# Nanobody mutations against Brochothrix thermosphacta acyl carrier protein

The target is acyl carrier protein from Brochothrix thermosphacta.

Target sequence: MENEIKQIISDVSKVAMTEVHEDAELGNDLAIDSLDLLDVVTELEKKYQIDIPAEDMTDFITVKDIITAVQNTVKSNE

Starting nanobody, numbered sequentially along the chain: QVQLQESGGGLVQAGGSLRLSCAASRSLSDFILMNWYRQPPGMQRELVATIDVRGRIKYADSVKGRFTISRDRARNTVYLQMNSLKPEDTGVYYCNALSWDSSRGQFVLYWGQGTQVTVSS

Folding the sequences together gives this model.
């Protein structure tokens, strides 16, 4: 799951997979903008068939924050 | 600084229709995503419909085919047309909007105060 999420971030945002580590800040380290983040979320929701709460998106600072939101939302749907 | 004002709620008989409005104090182009949520009595708030800045639309399975989300950019307003209403649709309906705060590098979420919808059998 974590590697799949990182791969989607890499593909959508056109950031090398080697730079997409958990502690990387989405804006400051990876230069990912708001439209890229929207597209990442859309692809993740499609892949895992989930709806990520908009409240969780306000906490998206690092790659880990996205991973955690997907994991929590998938767990809640089980 | 951003205000969302819902209107159009009320009491309606089953099978009836209502149109909710969410008027924004800013251009709709400033929002990445706008949602309608509802909170049924004694239950958790649930997503009803979403429209994003790219025009992509999603609906909850329970409302698909009965509800339609739309927007009027000239009036800075998002609508929820609710047809074939059921008692199960009763609840407080909220709109919210996700915006990007470039000075903080973060998303910010704004909520309306909600409008009551009551569907009698």
């Amino acid at each position: 799951m974590e590697n799949e999420i990182k791969q989607i971030i890499s593909d959508v945002s056109k950031v090398a997979m080697t730079e997409v580590h958990e502690d990387a800040e989405l804006g400051n380290d990876l230069a990912i903008d708001s439209l890229d983040l929207l597209d990442v979320v859309t692809e993740l929701e499609k892949k895992y068939q989930i709806d990520i709460p908009a409240e969780d998106m306000t906490d998206f600072i690092t790659v880990k924050d996205i991973i955690t939101a997907v994991q929590n939302t998938v767990k809640s749907n089980e | 600084q951003v205000q969302l004002q819902e209107s159009g709620g009320g009491l309606v008989q089953a099978g009836g229709s209502l149109r909710l409005s969410c008027a924004a104090s800013r251009s709709l182009s400033d929002f990445i995503l706008m949602n309608w949520y509802r909170q049924p009595p004694g239950m958790q708030r649930e997503l009803v419909a979403t429209i994003d800045v790219r025009g992509r639309i999603k609906y909850a399975d329970s409302v698909k085919g009965r509800f339609t989300i739309s927007r009027d950019r000239a009036r800075n307003t998002v609508y929820l047309q609710m047809n074939s209403l059921k008692p199960e649709d009763t609840g407080v309906y909220y709109c919210n909007a996700l915006s990007w705060d470039s000075s903080r590098g973060q998303f910010v979420l704004y909520w309306g105060q909600g409008t009551q919808v009551t569907v009698s059998s």

All structures and binding effects described here are computed, and however plausible, none has been measured.

## Candidate 1: R104K

Binder R104, in CDR3, makes no stable contact with the target. Replacing it with lysine leaves predicted binding essentially unchanged. K104 also lacks a partner, and the starting design remains the parent sequence.

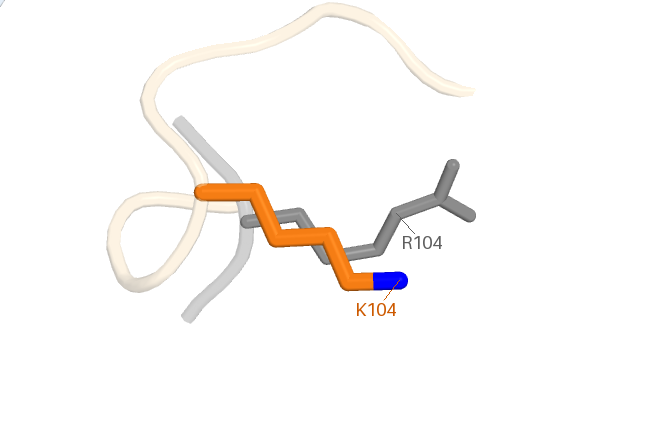
R104K, with no target residue near enough to draw; close-ups show old side chains in gray, new ones in orange and target residues in blue. Only one of the repeated predictions is pictured each time, with dashes for its possible hydrogen bonds; the text goes by what most predictions agree on, which may be fewer bonds.

## Candidate 2: R54H, K58R and V108L

In CDR2, binder R54 forms a salt bridge with target D39, and binder K58 pairs with target E45 and D51. CDR3 residue V108 grazes target T58. The triple mutant is disfavored by the calculation and set aside.

R58 preserves the salt bridges and L108 stays peripheral, but H54 only brushes target L35, L38 and D39. Binder R56 also loses its packing against target T42. A shorter, mostly neutral histidine may serve D39 poorly, although its effect is not isolated.

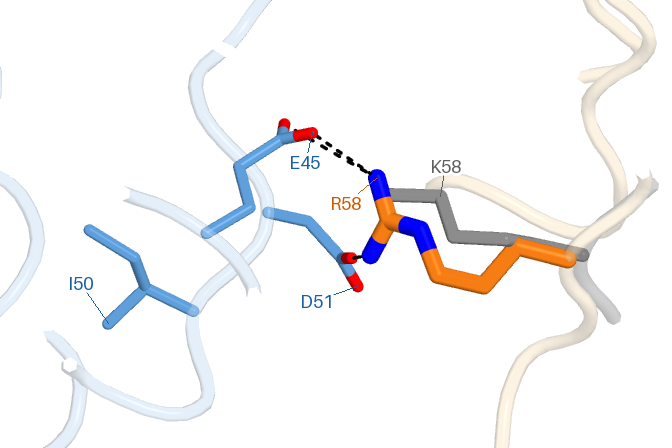
K58R beside target E45, I50 and D51.

## Candidate 3: N35Q

Binder N35, assigned to CDR1, lightly touches target A54. Lengthening it to glutamine is predicted to boost binding, and this candidate becomes the parent sequence. Q35 makes the same marginal contact, so the interface offers no clear explanation.

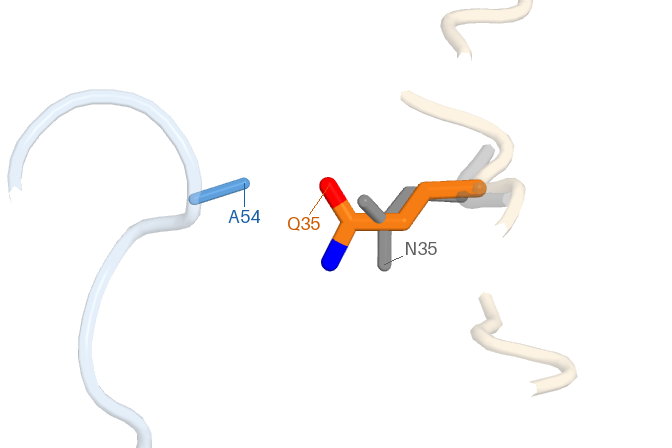
N35Q beside target A54.

## Candidate 4: D52G

Binder D52, in CDR2, rests against target L38. The glycine mutant is predicted to bind much more weakly and is rejected.

G52 has no lasting contact, and binder R56 switches its salt bridge from target D39 to E45. The aspartate may therefore help position this arginine as well as cover L38.

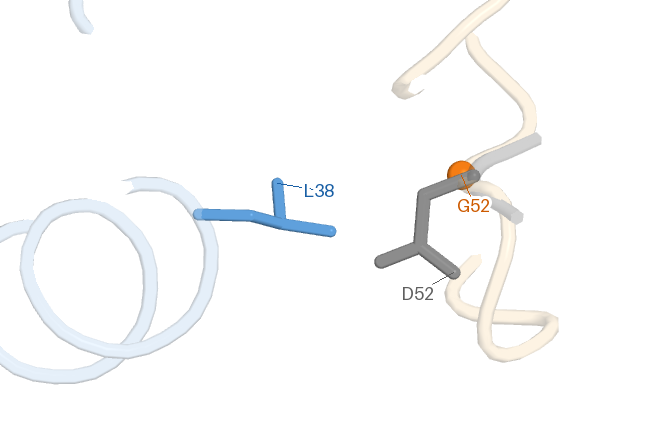
D52G beside target L38.

## Candidate 5: L33D

Binder L33, in CDR1, skims target L38 and A54. Aspartate here is strongly disfavored by the calculation, and the parent sequence stands.

D33 makes no persistent contact, while binder I32 and F107 both lose their packing against target S34. The leucine may support neighboring side chains, and a carboxylate probably suits this nonpolar patch of an acidic target poorly.

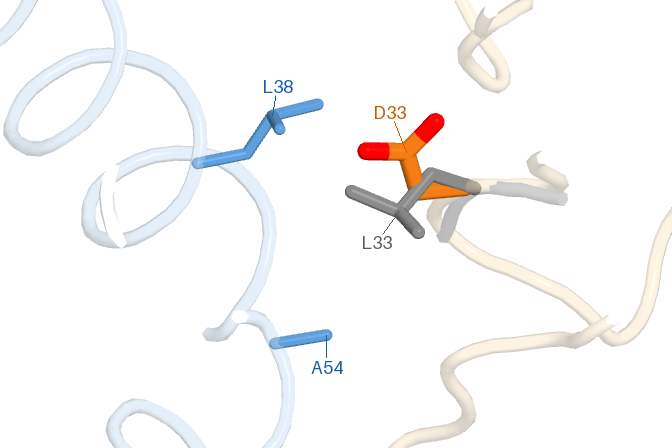
L33D beside target L38 and A54.

## Candidate 6: D52L, V108L and L109I

Binder D52 lies against target L38, while in CDR3, V108 grazes target T58 and L109 contacts target A54 and E55. Together the mutations are predicted to diminish binding sharply, and none is kept.

I109 extends its packing to T58 and L108 remains marginal. L52 only brushes target L38 and T42, and binder I32 loses target S34. As with D52G, the salt bridge from binder R56 to target D39 disappears. This suggests a role for the aspartate that hydrophobic bulk cannot fill, though the other mutations may contribute.

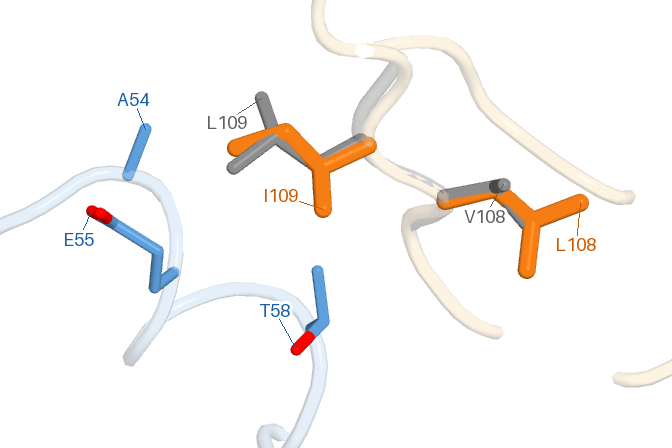
L109I and V108L beside target A54, E55 and T58.

## Candidate 7: Q106G

Binder Q106, in CDR3, leans against I61 in a target loop. With glycine in its place, the nanobody is predicted to bind more weakly, so glutamine stays. G106 loses the contact, and its flexibility may also loosen CDR3.

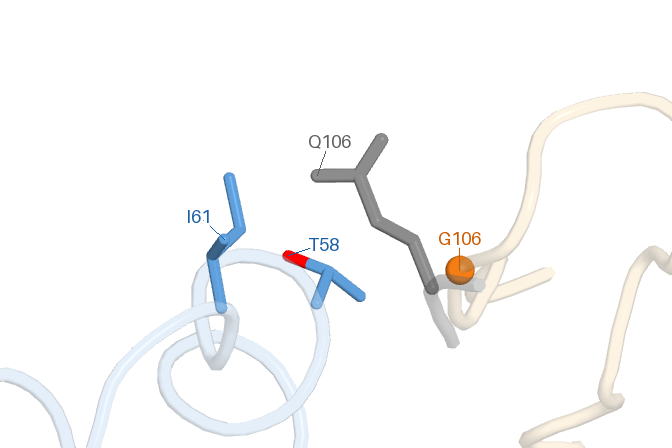
Q106G beside target T58 and I61.

## Candidate 8: S99T, S102E and V108A

Of these binder CDR3 residues, S99 and S102 have no stable target partner, and V108 just reaches target T58. The combination is favored by the calculation and becomes the parent sequence.

The new side chains are as peripheral as the old. However, binder Q106 gains a hydrogen bond to the backbone of target T58, while binder I32 loses target S34. A subtle adjustment of CDR3 could account for the gain, but no single mutation can be credited.

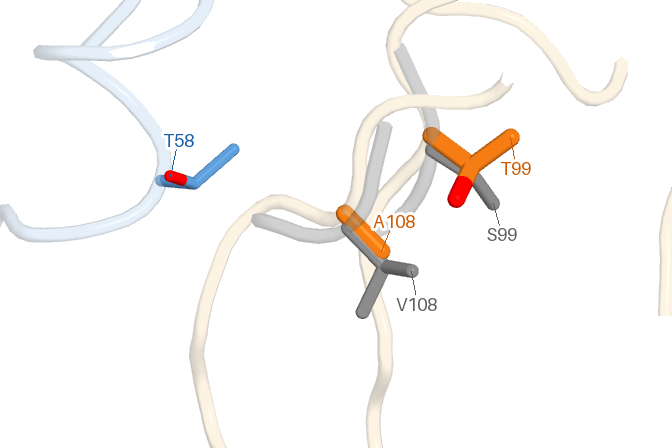
V108A and S99T, with target T58.

## Candidate 9: R56G

Binder R56, in CDR2, forms a salt bridge with target D39 and lies along target T42. Removing the side chain is predicted to diminish binding, and the mutation is dropped. G56 retains neither interaction, consistent with a need for a long, positive side chain at this acidic helix.

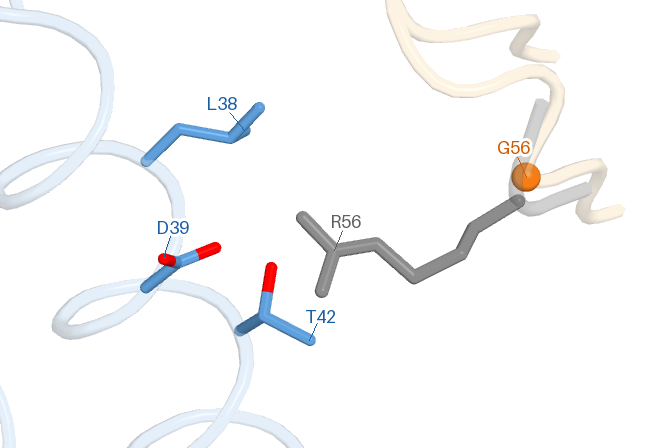
R56G beside target L38, D39 and T42.

## Candidate 10: R104K

Binder R104 still has no stable target contact in the updated CDR3. The calculation is again indifferent to lysine, and the parent sequence is retained. K104 likewise finds no partner, so the two basic residues appear interchangeable here.

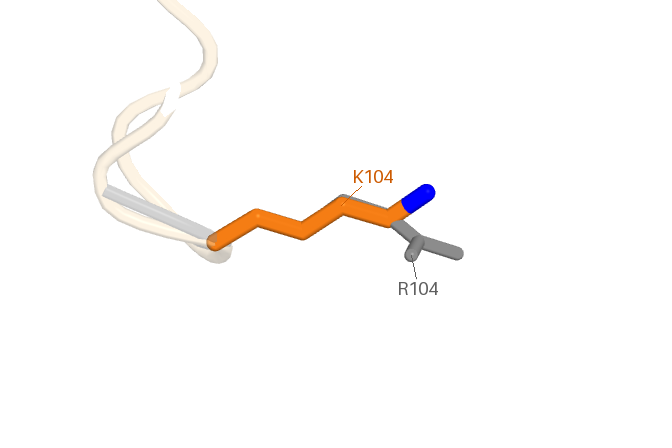
R104K, with no target residue within drawing range.

## Candidate 11: V53I

Binder V53, in CDR2, lightly contacts target L35 and L38. The isoleucine mutant is predicted to bind about as well as the parent sequence and is not adopted.

I53 sits more fully against target L35, and binder R56 gains a hydrogen bond to target T42. Added contacts thus need not improve the prediction.

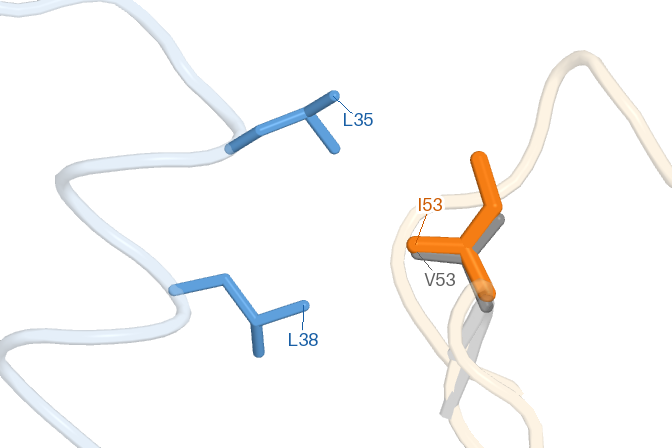
V53I beside target L35 and L38.

## Candidate 12: Q35N

Binder Q35 grazes target A54, and this mutation restores the original asparagine. The reversion is disfavored by the calculation, so Q35 stays. N35 touches A54 just as lightly, leaving the preference unexplained, but glutamine is now favored in both CDR3 backgrounds.

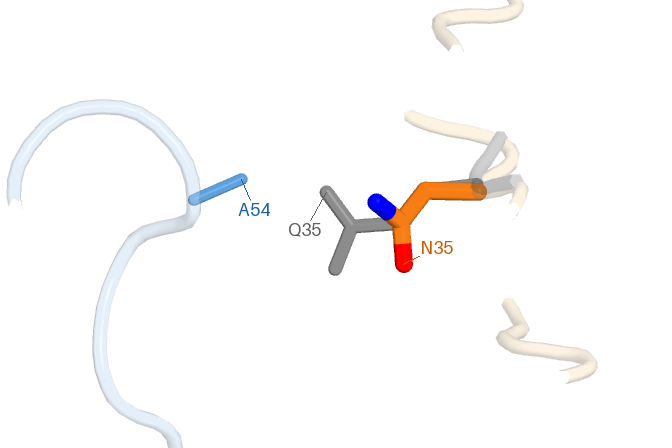
Q35N beside target A54.

## Candidate 13: L28I

Binder L28, in CDR1, has no persistent contact with the target. The isoleucine mutant is predicted to bind more tightly and takes over as the parent sequence.

I28 also stays off the target, but binder R54 now nestles against target D39 in addition to forming its salt bridge. The benefit is probably indirect, perhaps arising from altered packing within the nanobody.

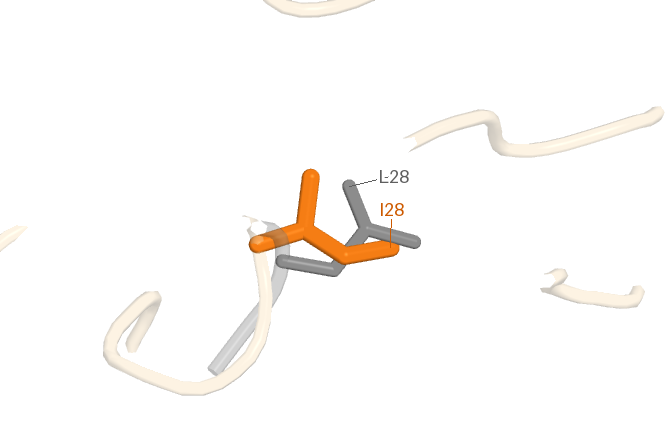
L28I, with no target residue close enough to show.

## Candidate 14: R54H, K58Y and L98S

Binder R54 lies against target D39 and pairs with its charge, and binder K58 bridges to target E45 and D51. In CDR3, L98 contacts target M57. The calculation strongly disfavors this candidate, which is discarded.

No reliable binding geometry emerges, so new contacts cannot be assigned. Losing positive charge and a hydrophobic side chain together plausibly undermines the interface, but the individual effects are unresolved.

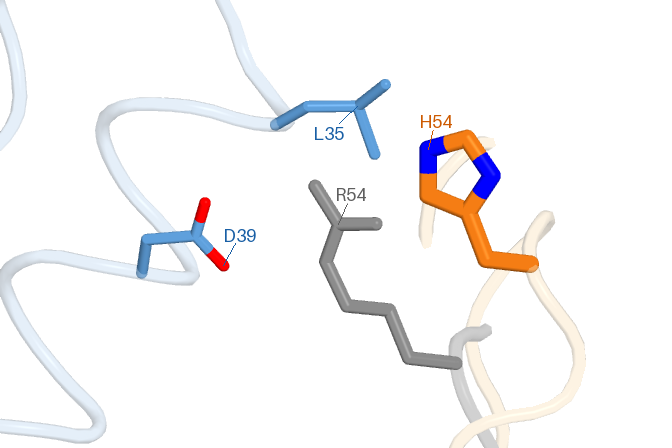
R54H beside target L35 and D39.

## Candidate 15: R56K

In the current parent sequence, binder R56 forms a salt bridge with target D39 and both packs against and hydrogen-bonds to target T42. Lysine is predicted to diminish binding and is not carried forward.

K56 merely grazes T42. Binder R54 loses its close packing with D39, and framework residue L47 loses target D51. Charge alone appears insufficient: with glycine also disfavored, the position probably needs arginine's reach and branched hydrogen-bonding group.

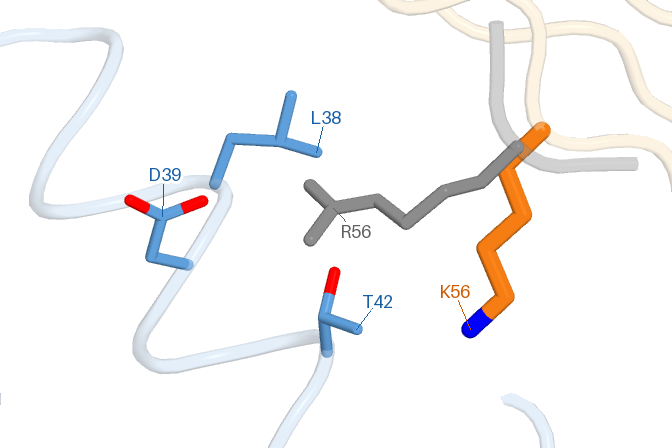
R56K beside target L38, D39 and T42.

## Candidate 16: K58N

Binder K58 forms salt bridges with target E45 and D51. Asparagine makes little difference to predicted binding, and the parent sequence keeps its lysine. N58 has no stable target contact, which suggests that these salt bridges add little, perhaps because water competes for the charges.

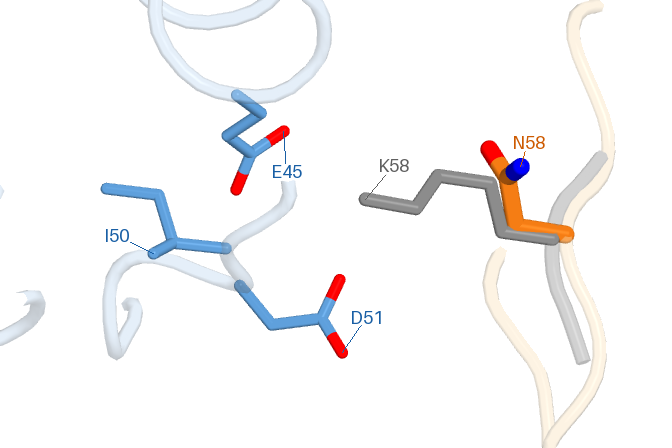
K58N beside target E45, I50 and D51.

## Final design and target preferences

The best design is candidate 13, which carries L28I, N35Q, S99T, S102E and V108A. It has a confidently modelled interface and is predicted to bind much more tightly than the starting nanobody.

Final sequence: QVQLQESGGGLVQAGGSLRLSCAASRSISDFILMQWYRQPPGMQRELVATIDVRGRIKYADSVKGRFTISRDRARNTVYLQMNSLKPEDTGVYYCNALTWDESRGQFALYWGQGTQVTVSS

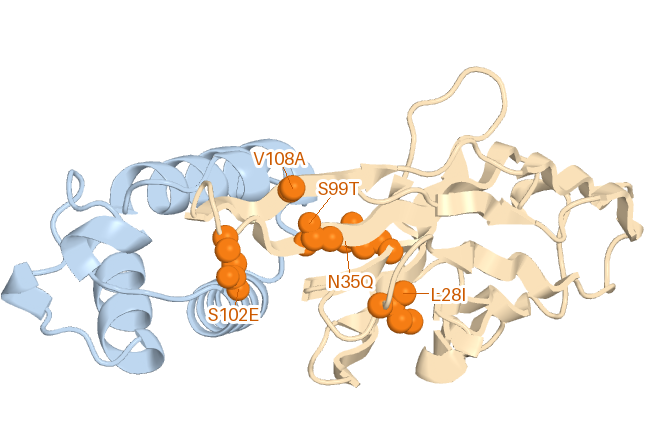
The final complex, with the target in pale blue, the binder in pale orange and side chains that differ from the start as orange spheres.

The predictions favor arginine at binder position 56, facing target D39 and T42, with aspartate at position 52 against target L38. Binder R54 also engages D39 and looks worth keeping, although it is only replaced in combinations. Binder K58 is more dispensable despite its salt bridges.

Nonpolar binder side chains supply much of the remaining interface, though most are not tested individually. I32 covers target L38, L98 meets M57, W100 meets S34, F107 spans L37, M57 and T58, and L109 lies over A54 and E55. Binder Q106 is preferred to glycine and reaches target I61 and the T58 backbone.

The predicted gains come from binder residues with little or no direct contact: I28, Q35, and the combination of T99, E102 and A108. The calculations argue against aspartate at binder position 33, glycine at 52, 56 or 106, and even the conservative change to lysine at 56.